Side-chain changes in a nanobody against a Rhodococcus ANTAR domain-containing protein

The site on this Rhodococcus ANTAR domain-containing protein posed a problem of mixed charge: its helices placed acidic side chains close to arginines, beside a short loop bearing a tyrosine. All structures and binding effects described here were computed, not measured.

Target sequence: MSHNVVDLRSQPLRQQRTERDVLATAEHILIECRGYSGDAAFDELMDVARRHHVDVRRAAERLIDLAAKDSRAVAEASRLHGAETAALDETWAPMLANRHAS

Starting nanobody: QVQLVESGGGLVQAGDSLRLSCAASGLTDDDYYMGWFRQAPGREREFVASIKLSTGKTYGTDSVKGRFAISRDNAKNTMYLQMNSLKPEDTAVYYCAAGEYVGSASGRDYWGQGTQVTVSS

The predicted pose of the binder on its target:
Amino acid sequence: MSHNVVDLRSQPLRQQRTERDVLATAEHILIECRGYSGDAAFDELMDVARRHHVDVRRAAERLIDLAAKDSRAVAEASRLHGAETAALDETWAPMLANRHAS
Amino acid sequence: QVQLVESGGGLVQAGDSLRLSCAASGLTDDDYYMGWFRQAPGREREFVASIKLSTGKTYGTDSVKGRFAISRDNAKNTMYLQMNSLKPEDTAVYYCAAGEYVGSASGRDYWGQGTQVTVSS
């Protein structure tokens, strides 16, 4: 365990997450949805960031935001955002839509 | 076009070994992963192991670590899954897959038709 312990009781005006916390949260979402290990989750984030030329923190933040939305809202939001966001959503929205599907 | 063909499945006893093969044709982008997924009756398909073609880095799910090893023969464009110390809970249809991410996350994912592995107690 690193020194990166987040105090969730902090006031809402404090920095919500460090880059490590953002990446860890996105990794947990991927592990749950994909069924693979933590190093696989990290490498998926890095691969998505590299393939779409976006910062990995921004990619992780987008995954977290998508996971908080229902699938219809995700599709609508993706159509309204720029090309960078649309590429990230294309990668992860189908995965999130299928969380309960067999 | 990309085709993946699995072989090597069969019926074995607990404790036995099997080696699965996946022959790939038409896959020209080594910025891909190749991997194995499995699906037991009544269960969702689950990740087993994969290898990144460009780097050779391998990944495996915790339940198979130490027992299964994934490898690739670059000259033959073939991926292998060596399965040792097989248990009845390893019984499943095993699918070879190729995709852009470890989890095969895009519409460009390719899947084989599967090979049955049955481990009797």
């Amino acid at each position: 365990m690193s020194h990166n312990v987040v105090d969730l009781r902090s006031q809402p005006l404090r920095q919500q997450r460090t880059e490590r916390d953002v990446l860890a949260t996105a990794e947990h979402i991927l592990i749950e949805c994909r069924g693979y290990s933590g190093d696989a989750a990290f490498d998926e984030l890095m691969d998505v960031a590299r393939r779409h030329h976006v910062d990995v923190r921004r990619a992780a933040e987008r995954l977290i935001d998508l996971a908080a939305k229902d699938s219809r809202a995700v599709a609508e939001a993706s159509r309204l955002h720029g090309a960078e966001t649309a590429a990230l959503d294309e990668t992860w929205a189908p995965m999130l839509a299928n969380r309960h599907a067999s | 076009q990309v085709q993946l063909v699995e072989s090597g499945g069969g019926l074995v006893q607990a404790g036995d070994s099997l080696r699965l093969s996946c022959a790939a044709s038409g896959l020209t982008d080594d910025d891909y992963y190749m991997g194995w997924f499995r699906q037991a009756p009544g269960r969702e398909r689950e990740f087993v192991a994969s290898i990144k073609l460009s780097t050779g880095k391998t990944y495996g799910t915790d339940s198979v670590k130490g027992r299964f090893a994934i490898s690739r023969d670059n000259a033959k464009n073939t991926m292998y899954l060596q399965m040792n110390s097989l248990k009845p809970e390893d019984t499943a249809v095993y699918y070879c897959a190729a995709g852009e991410y470890v989890g095969s996350a895009s519409g460009r994912d390719y899947w084989g038709q599967g090979t049955q592995v049955t481990v009797s107690s």

Residues were numbered sequentially along each chain, not by an antibody scheme. Each round changed the binder and was compared with the working design, the best up to that point.

Round 1 changed tyrosine 32 to aspartate in CDR1 and glutamate 100 to serine in CDR3. Tyr32 had grazed target Arg51, with which Glu100 formed a salt bridge. Scored against the target, the variant showed a large predicted loss in affinity. It had no reliable pose, possibly in part because serine could not keep the charge pair.

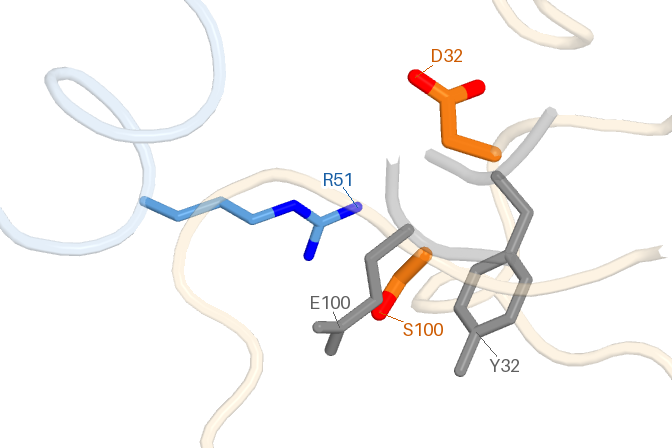
Binder Ser100 and Asp32 overlaid on the earlier pose near Arg51, with old side chains gray, new ones orange and target residues blue. Dashes in these pictures mark polar contacts in a single prediction; the text counts only contacts that most of the models share.

Round 2 changed lysine 57 to arginine in CDR2 and alanine 105 to proline in CDR3. Lys57 had paired with target Asp43, and Ala105 had brushed target Arg34. Modeling suggested that the binder lost affinity. Its placement was uncertain, leaving the cause unexplained.

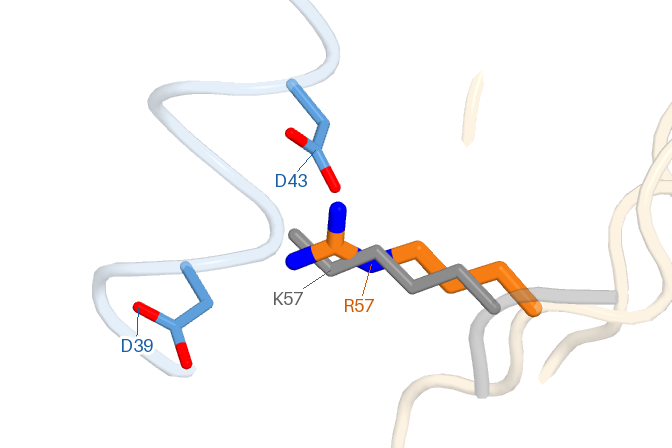
Lysine 57 to arginine, with target Asp39 and Asp43.

Round 3 changed valine 102 to leucine and alanine 105 to glutamate, both in CDR3. Val102 had rested against target Tyr36 and Ala40, with Ala105 near target Arg34. In short, the prediction was much worse. No dependable pose emerged; the longer leucine may have fitted poorly.

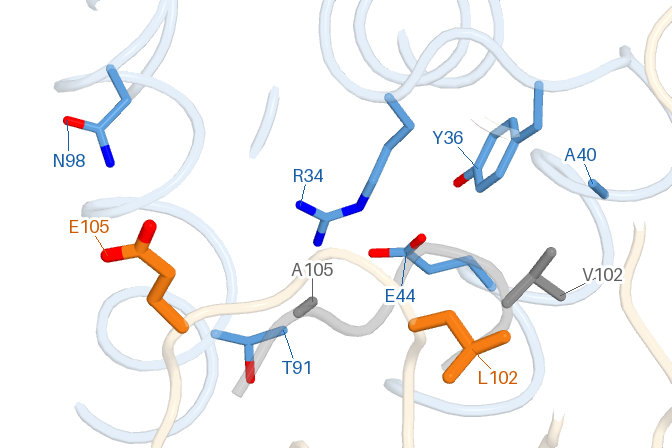
Binder Leu102 and Glu105 overlaid on the earlier pose near target Arg34, Tyr36 and Ala40.

Round 4 changed arginine 108 to tyrosine and aspartate 109 to arginine, at CDR3 positions without stable target contacts. The variant's predicted affinity rose above that of the working design, and both changes were kept. Neither new residue engaged the target, but binder Gly60 gained backbone hydrogen bonds to target Ser37, and binder Lys57 replaced Tyr59 against target Asp39. The benefit was presumably indirect, perhaps through loop shape.

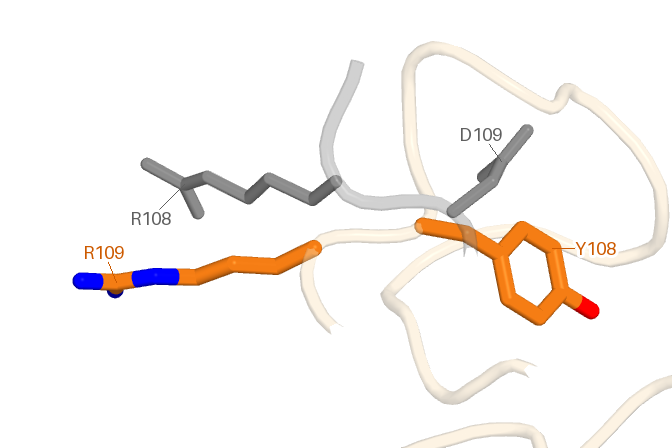
Arginine 108 to tyrosine and aspartate 109 to arginine, with no target residue close enough to draw.

Round 5 changed tyrosine 101 to phenylalanine and glycine 103 to arginine in CDR3. Tyr101 had contacted target Asp47, Val48, Arg51 and Thr91 and hydrogen-bonded to His52, while the Gly103 backbone bonded to target Tyr36. With these changes, computed affinity fell sharply. The binder could not be placed reliably, and either the missing hydroxyl or the added bulk could have contributed.

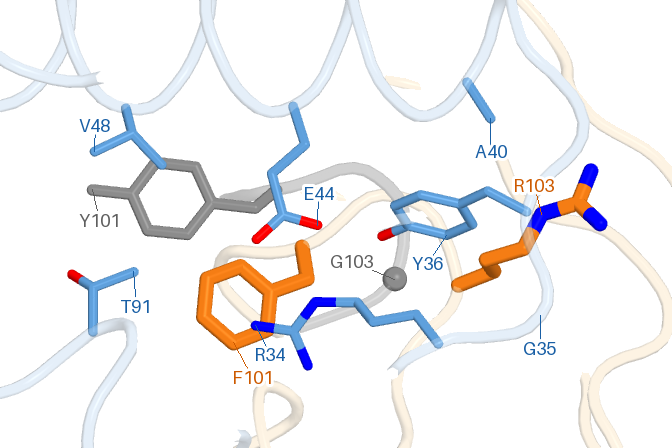
Tyrosine 101 to phenylalanine and glycine 103 to arginine, near target Tyr36, Glu44 and Val48.

Round 6 changed tyrosine 59 to proline in CDR2 and glycine 103 to lysine. Tyr59 had lain against target Ala40 and Asp43, hydrogen-bonding to the latter, and Gly103 had bonded to target Tyr36. The variant registered a large predicted loss in affinity. Its pose was unresolved; proline may have distorted the strand, or lysine crowded the interface.

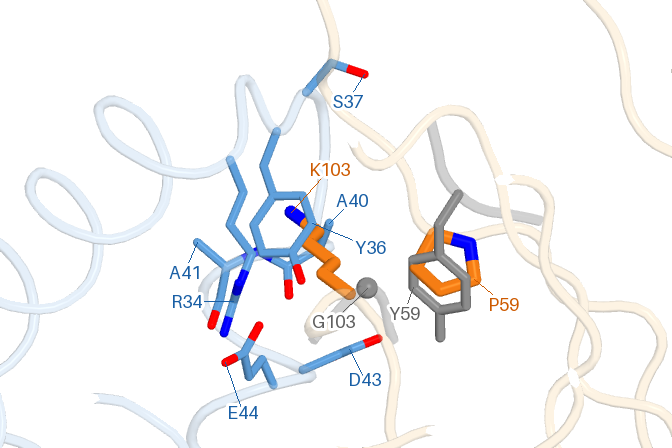
Binder Pro59 and Lys103 overlaid on the earlier pose near target Tyr36, Ala40 and Asp43.

Round 7 changed glutamate 100 to aspartate and alanine 105 to proline. Glu100 now met target Arg51 through packing and a backbone hydrogen bond, and Ala105 still skimmed target Arg34. Modeling suggested that the binder gained affinity, and both changes were carried forward. Asp100 formed a salt bridge with Arg51, while Pro105 remained peripheral. Binder Val102 gained a backbone hydrogen bond to target Asp47 but left Tyr36 and Asp43, and binder Asp31 lost its bridge to target Arg50. The shorter acid may have met Arg51 better, or proline may have stiffened the loop.

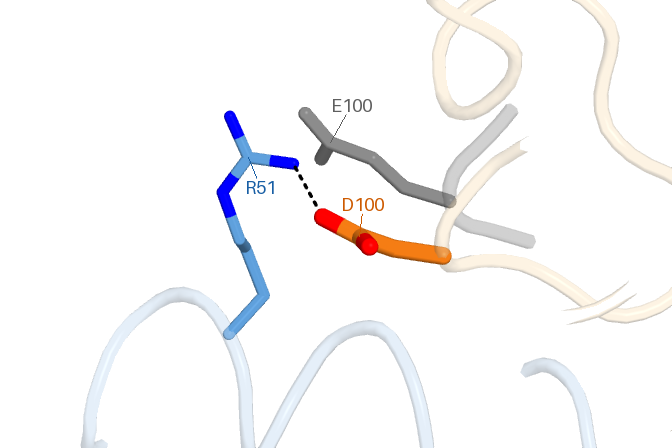
Glutamate 100 to aspartate, with target Arg51.

Round 8 changed tyrosine 101 to isoleucine and glycine 103 to leucine. Tyr101 had reached from target Asp47 to His52 and Thr91, and Gly103 had bonded to target Tyr36. The predicted verdict was much worse. No trustworthy pose was found, again consistent with little room at binder position 103.

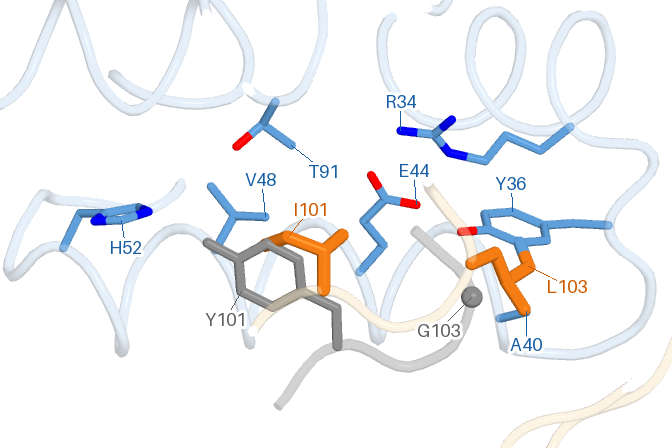
Tyrosine 101 to isoleucine and glycine 103 to leucine, near target Tyr36, Val48 and His52.

Round 9 changed lysine 57 to arginine and tyrosine 101 to threonine. Lys57 had bridged target Asp39 and Asp43, and Tyr101 had held its broad patch around target Val48. The variant's affinity was predicted to sink below that of the working design. Arg57 kept both salt bridges, whereas Thr101 touched only target Asp47. Lost packing was one possible cause, although arginine 57 had also featured in the decline of round 2.

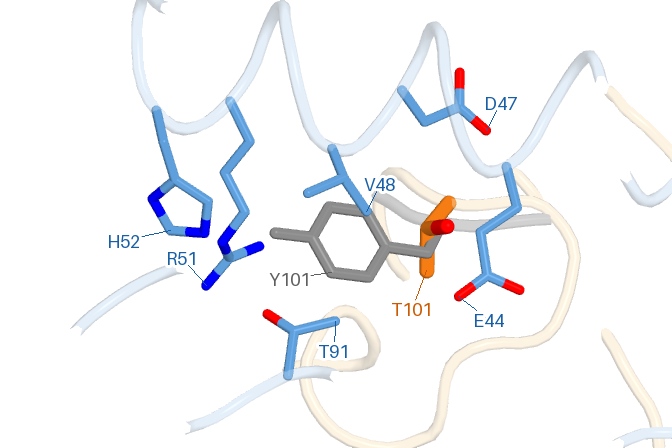
Tyrosine 101 to threonine, near target Asp47, Val48, Arg51 and His52.

Round 10 changed lysine 57 to glutamate and, in CDR3, serine 104 to asparagine. Lys57 had paired with target Asp39 and Asp43, and Ser104 had hydrogen-bonded to target Arg34 and, through its backbone, Tyr36. With these changes, computed affinity stayed about where it was, and neither was kept. Glu57 lost the bridges and faced the like charge of Asp43, while Asn104 added hydrogen bonds to target Glu44 and the Thr91 backbone. The two effects may have canceled.

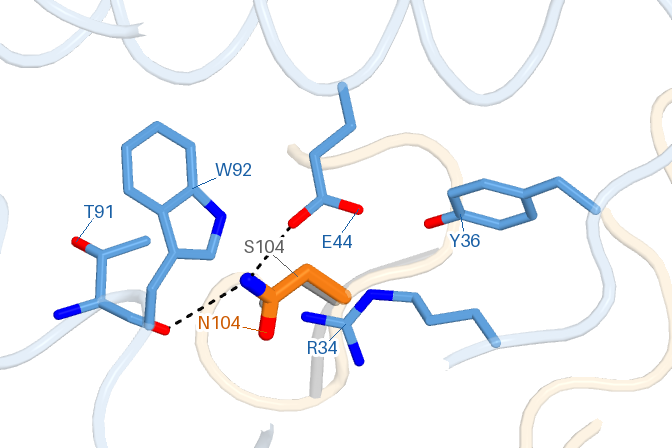
Serine 104 to asparagine, near target Arg34, Tyr36, Glu44 and Thr91.

Round 11 changed tyrosine 59 to serine and tyrosine 101 to asparagine. Tyr59 had covered target Asp39, Ala40 and Asp43, and Tyr101 had contacted target Asp47, Val48, Arg51, His52 and Thr91. Scored against the target, the variant showed a predicted gain in affinity and became the working design. Ser59 only grazed Ala40 and Asp43, Asn101 retained just Asp47, and binder Val102 regained Asp43. These sparser contacts did not explain the gain, but suggested that lost packing alone had not decided round 9.

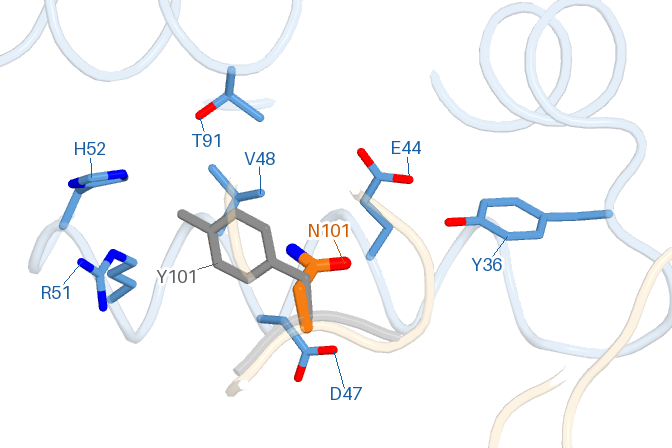
Tyrosine 101 to asparagine, near target Glu44, Asp47, Val48 and Arg51.

Round 12 changed aspartate 31 to glycine in CDR1 and glycine 103 to isoleucine. Asp31 was again paired with target Arg50, and Gly103 bonded to target Tyr36. Modeling suggested that the binder lost much of its affinity. With no credible pose, the removed charge could not be separated from likely crowding at position 103.

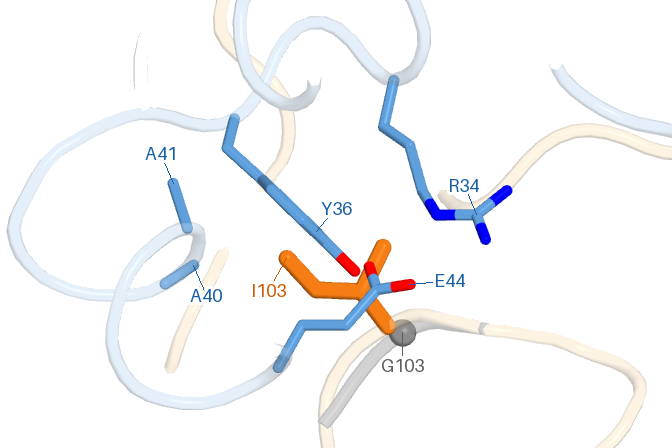
Binder glycine 103 to isoleucine, overlaid on the earlier pose near target Tyr36, Ala40 and Glu44.

Round 13 changed tyrosine 33 to leucine in CDR1 and lysine 57 to leucine. Tyr33 had lain against target Asp47 and hydrogen-bonded to it, and Lys57 had bridged target Asp39 and Asp43. The modeled result was far worse. The pose was indeterminate; leucines offered no polar partners for these acids, a plausible cause.

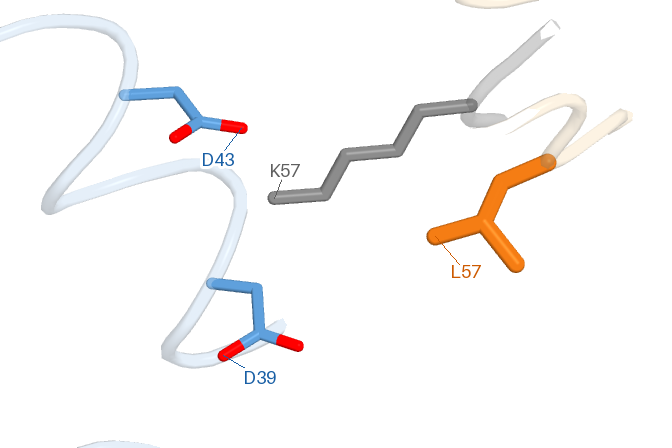
Lysine 57 to leucine, with target Asp39 and Asp43.

Round 14 changed tyrosine 33 to glutamate and asparagine 101 to glycine. Both old residues had contacted target Asp47. Predicted affinity dropped far below that of the working design. No firm pose resulted; glutamate may have repelled Asp47, and glycine may have loosened CDR3.

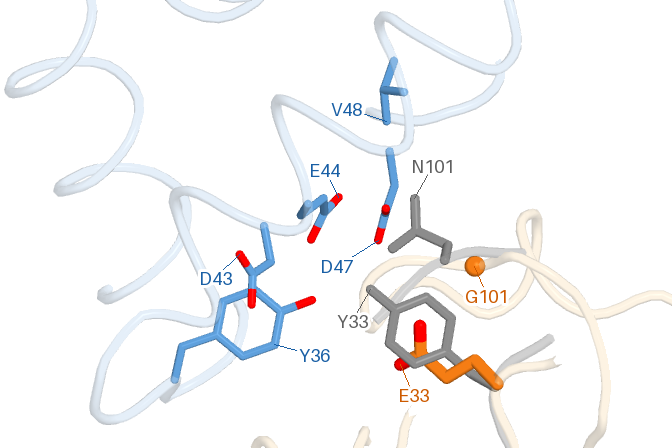
Binder Glu33 and Gly101 overlaid on the earlier pose near target Asp43, Glu44 and Asp47.

Round 15 changed valine 102 to arginine and glycine 103 to alanine. Val102 had nestled against target Ala40, Asp43 and Glu44, with a backbone bond to Asp47, and Gly103 had bonded to target Tyr36. With these changes, computed affinity fell steeply. The binder had no convincing placement, suggesting that fit mattered more here than a charge complementary to nearby acids.

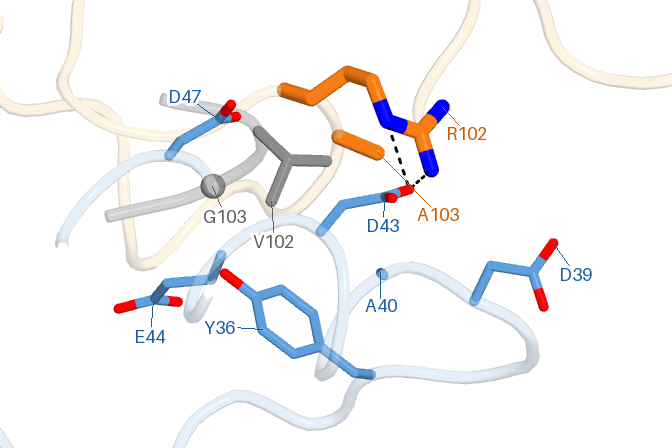
Valine 102 to arginine and glycine 103 to alanine, near target Tyr36, Ala40, Asp43 and Glu44.

Round 16 changed serine 59 to tyrosine and valine 102 to asparagine. Ser59 had lightly touched target Ala40 and Asp43, both also contacted by Val102. The variant showed a large predicted loss in affinity and no settled pose. Since earlier working designs had accommodated Tyr59, losing the nonpolar valine was the likelier cause.

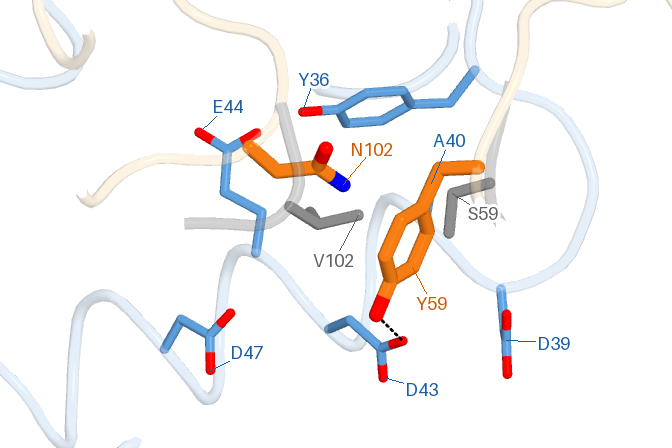
Serine 59 to tyrosine and valine 102 to asparagine, near target Asp39, Ala40 and Asp43.

The best design overall came from round 11 and carried Ser59, Asp100, Asn101, Pro105, Tyr108 and Arg109. Its predicted binding was far better than that of the start, and its interface was modeled with confidence.

Final nanobody: QVQLVESGGGLVQAGDSLRLSCAASGLTDDDYYMGWFRQAPGREREFVASIKLSTGKTSGTDSVKGRFAISRDNAKNTMYLQMNSLKPEDTAVYYCAAGDNVGSPSGYRYWGQGTQVTVSS

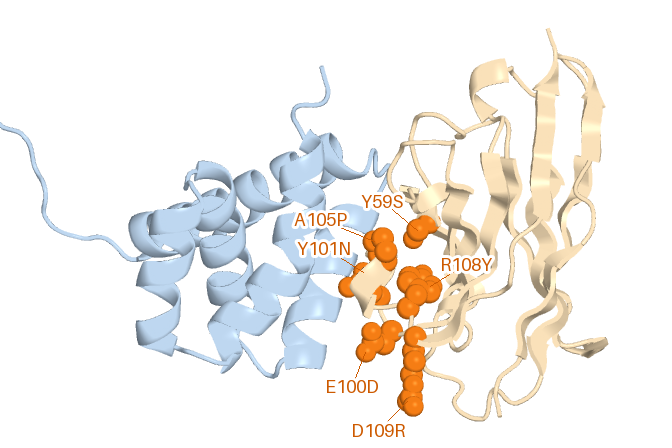
The final complex, with the target pale blue, the binder pale orange and side chains differing from the start as orange spheres.

Because changes came in pairs, individual preferences remained inferences. The predictions favored acids at binder positions 31 and 100 facing target Arg50 and Arg51, and a tyrosine at 33 hydrogen-bonding to target Asp47. Binder Lys57 complemented target Asp39 and Asp43, although its loss was tolerated alongside Asn104. In CDR3, they favored a compact nonpolar valine at 102 against target Ala40, glycine at 103 beside target Tyr36, and a small polar residue at 104 for target Arg34. Framework Phe47 and residues 60 to 62 held the target loop from Gly35 to Ser37, and serine 59 with asparagine 101 was preferred to the two tyrosines. The predictions argued most against any side chain at binder position 103 and against replacing Val102 or Tyr33, since every such variant fared far worse.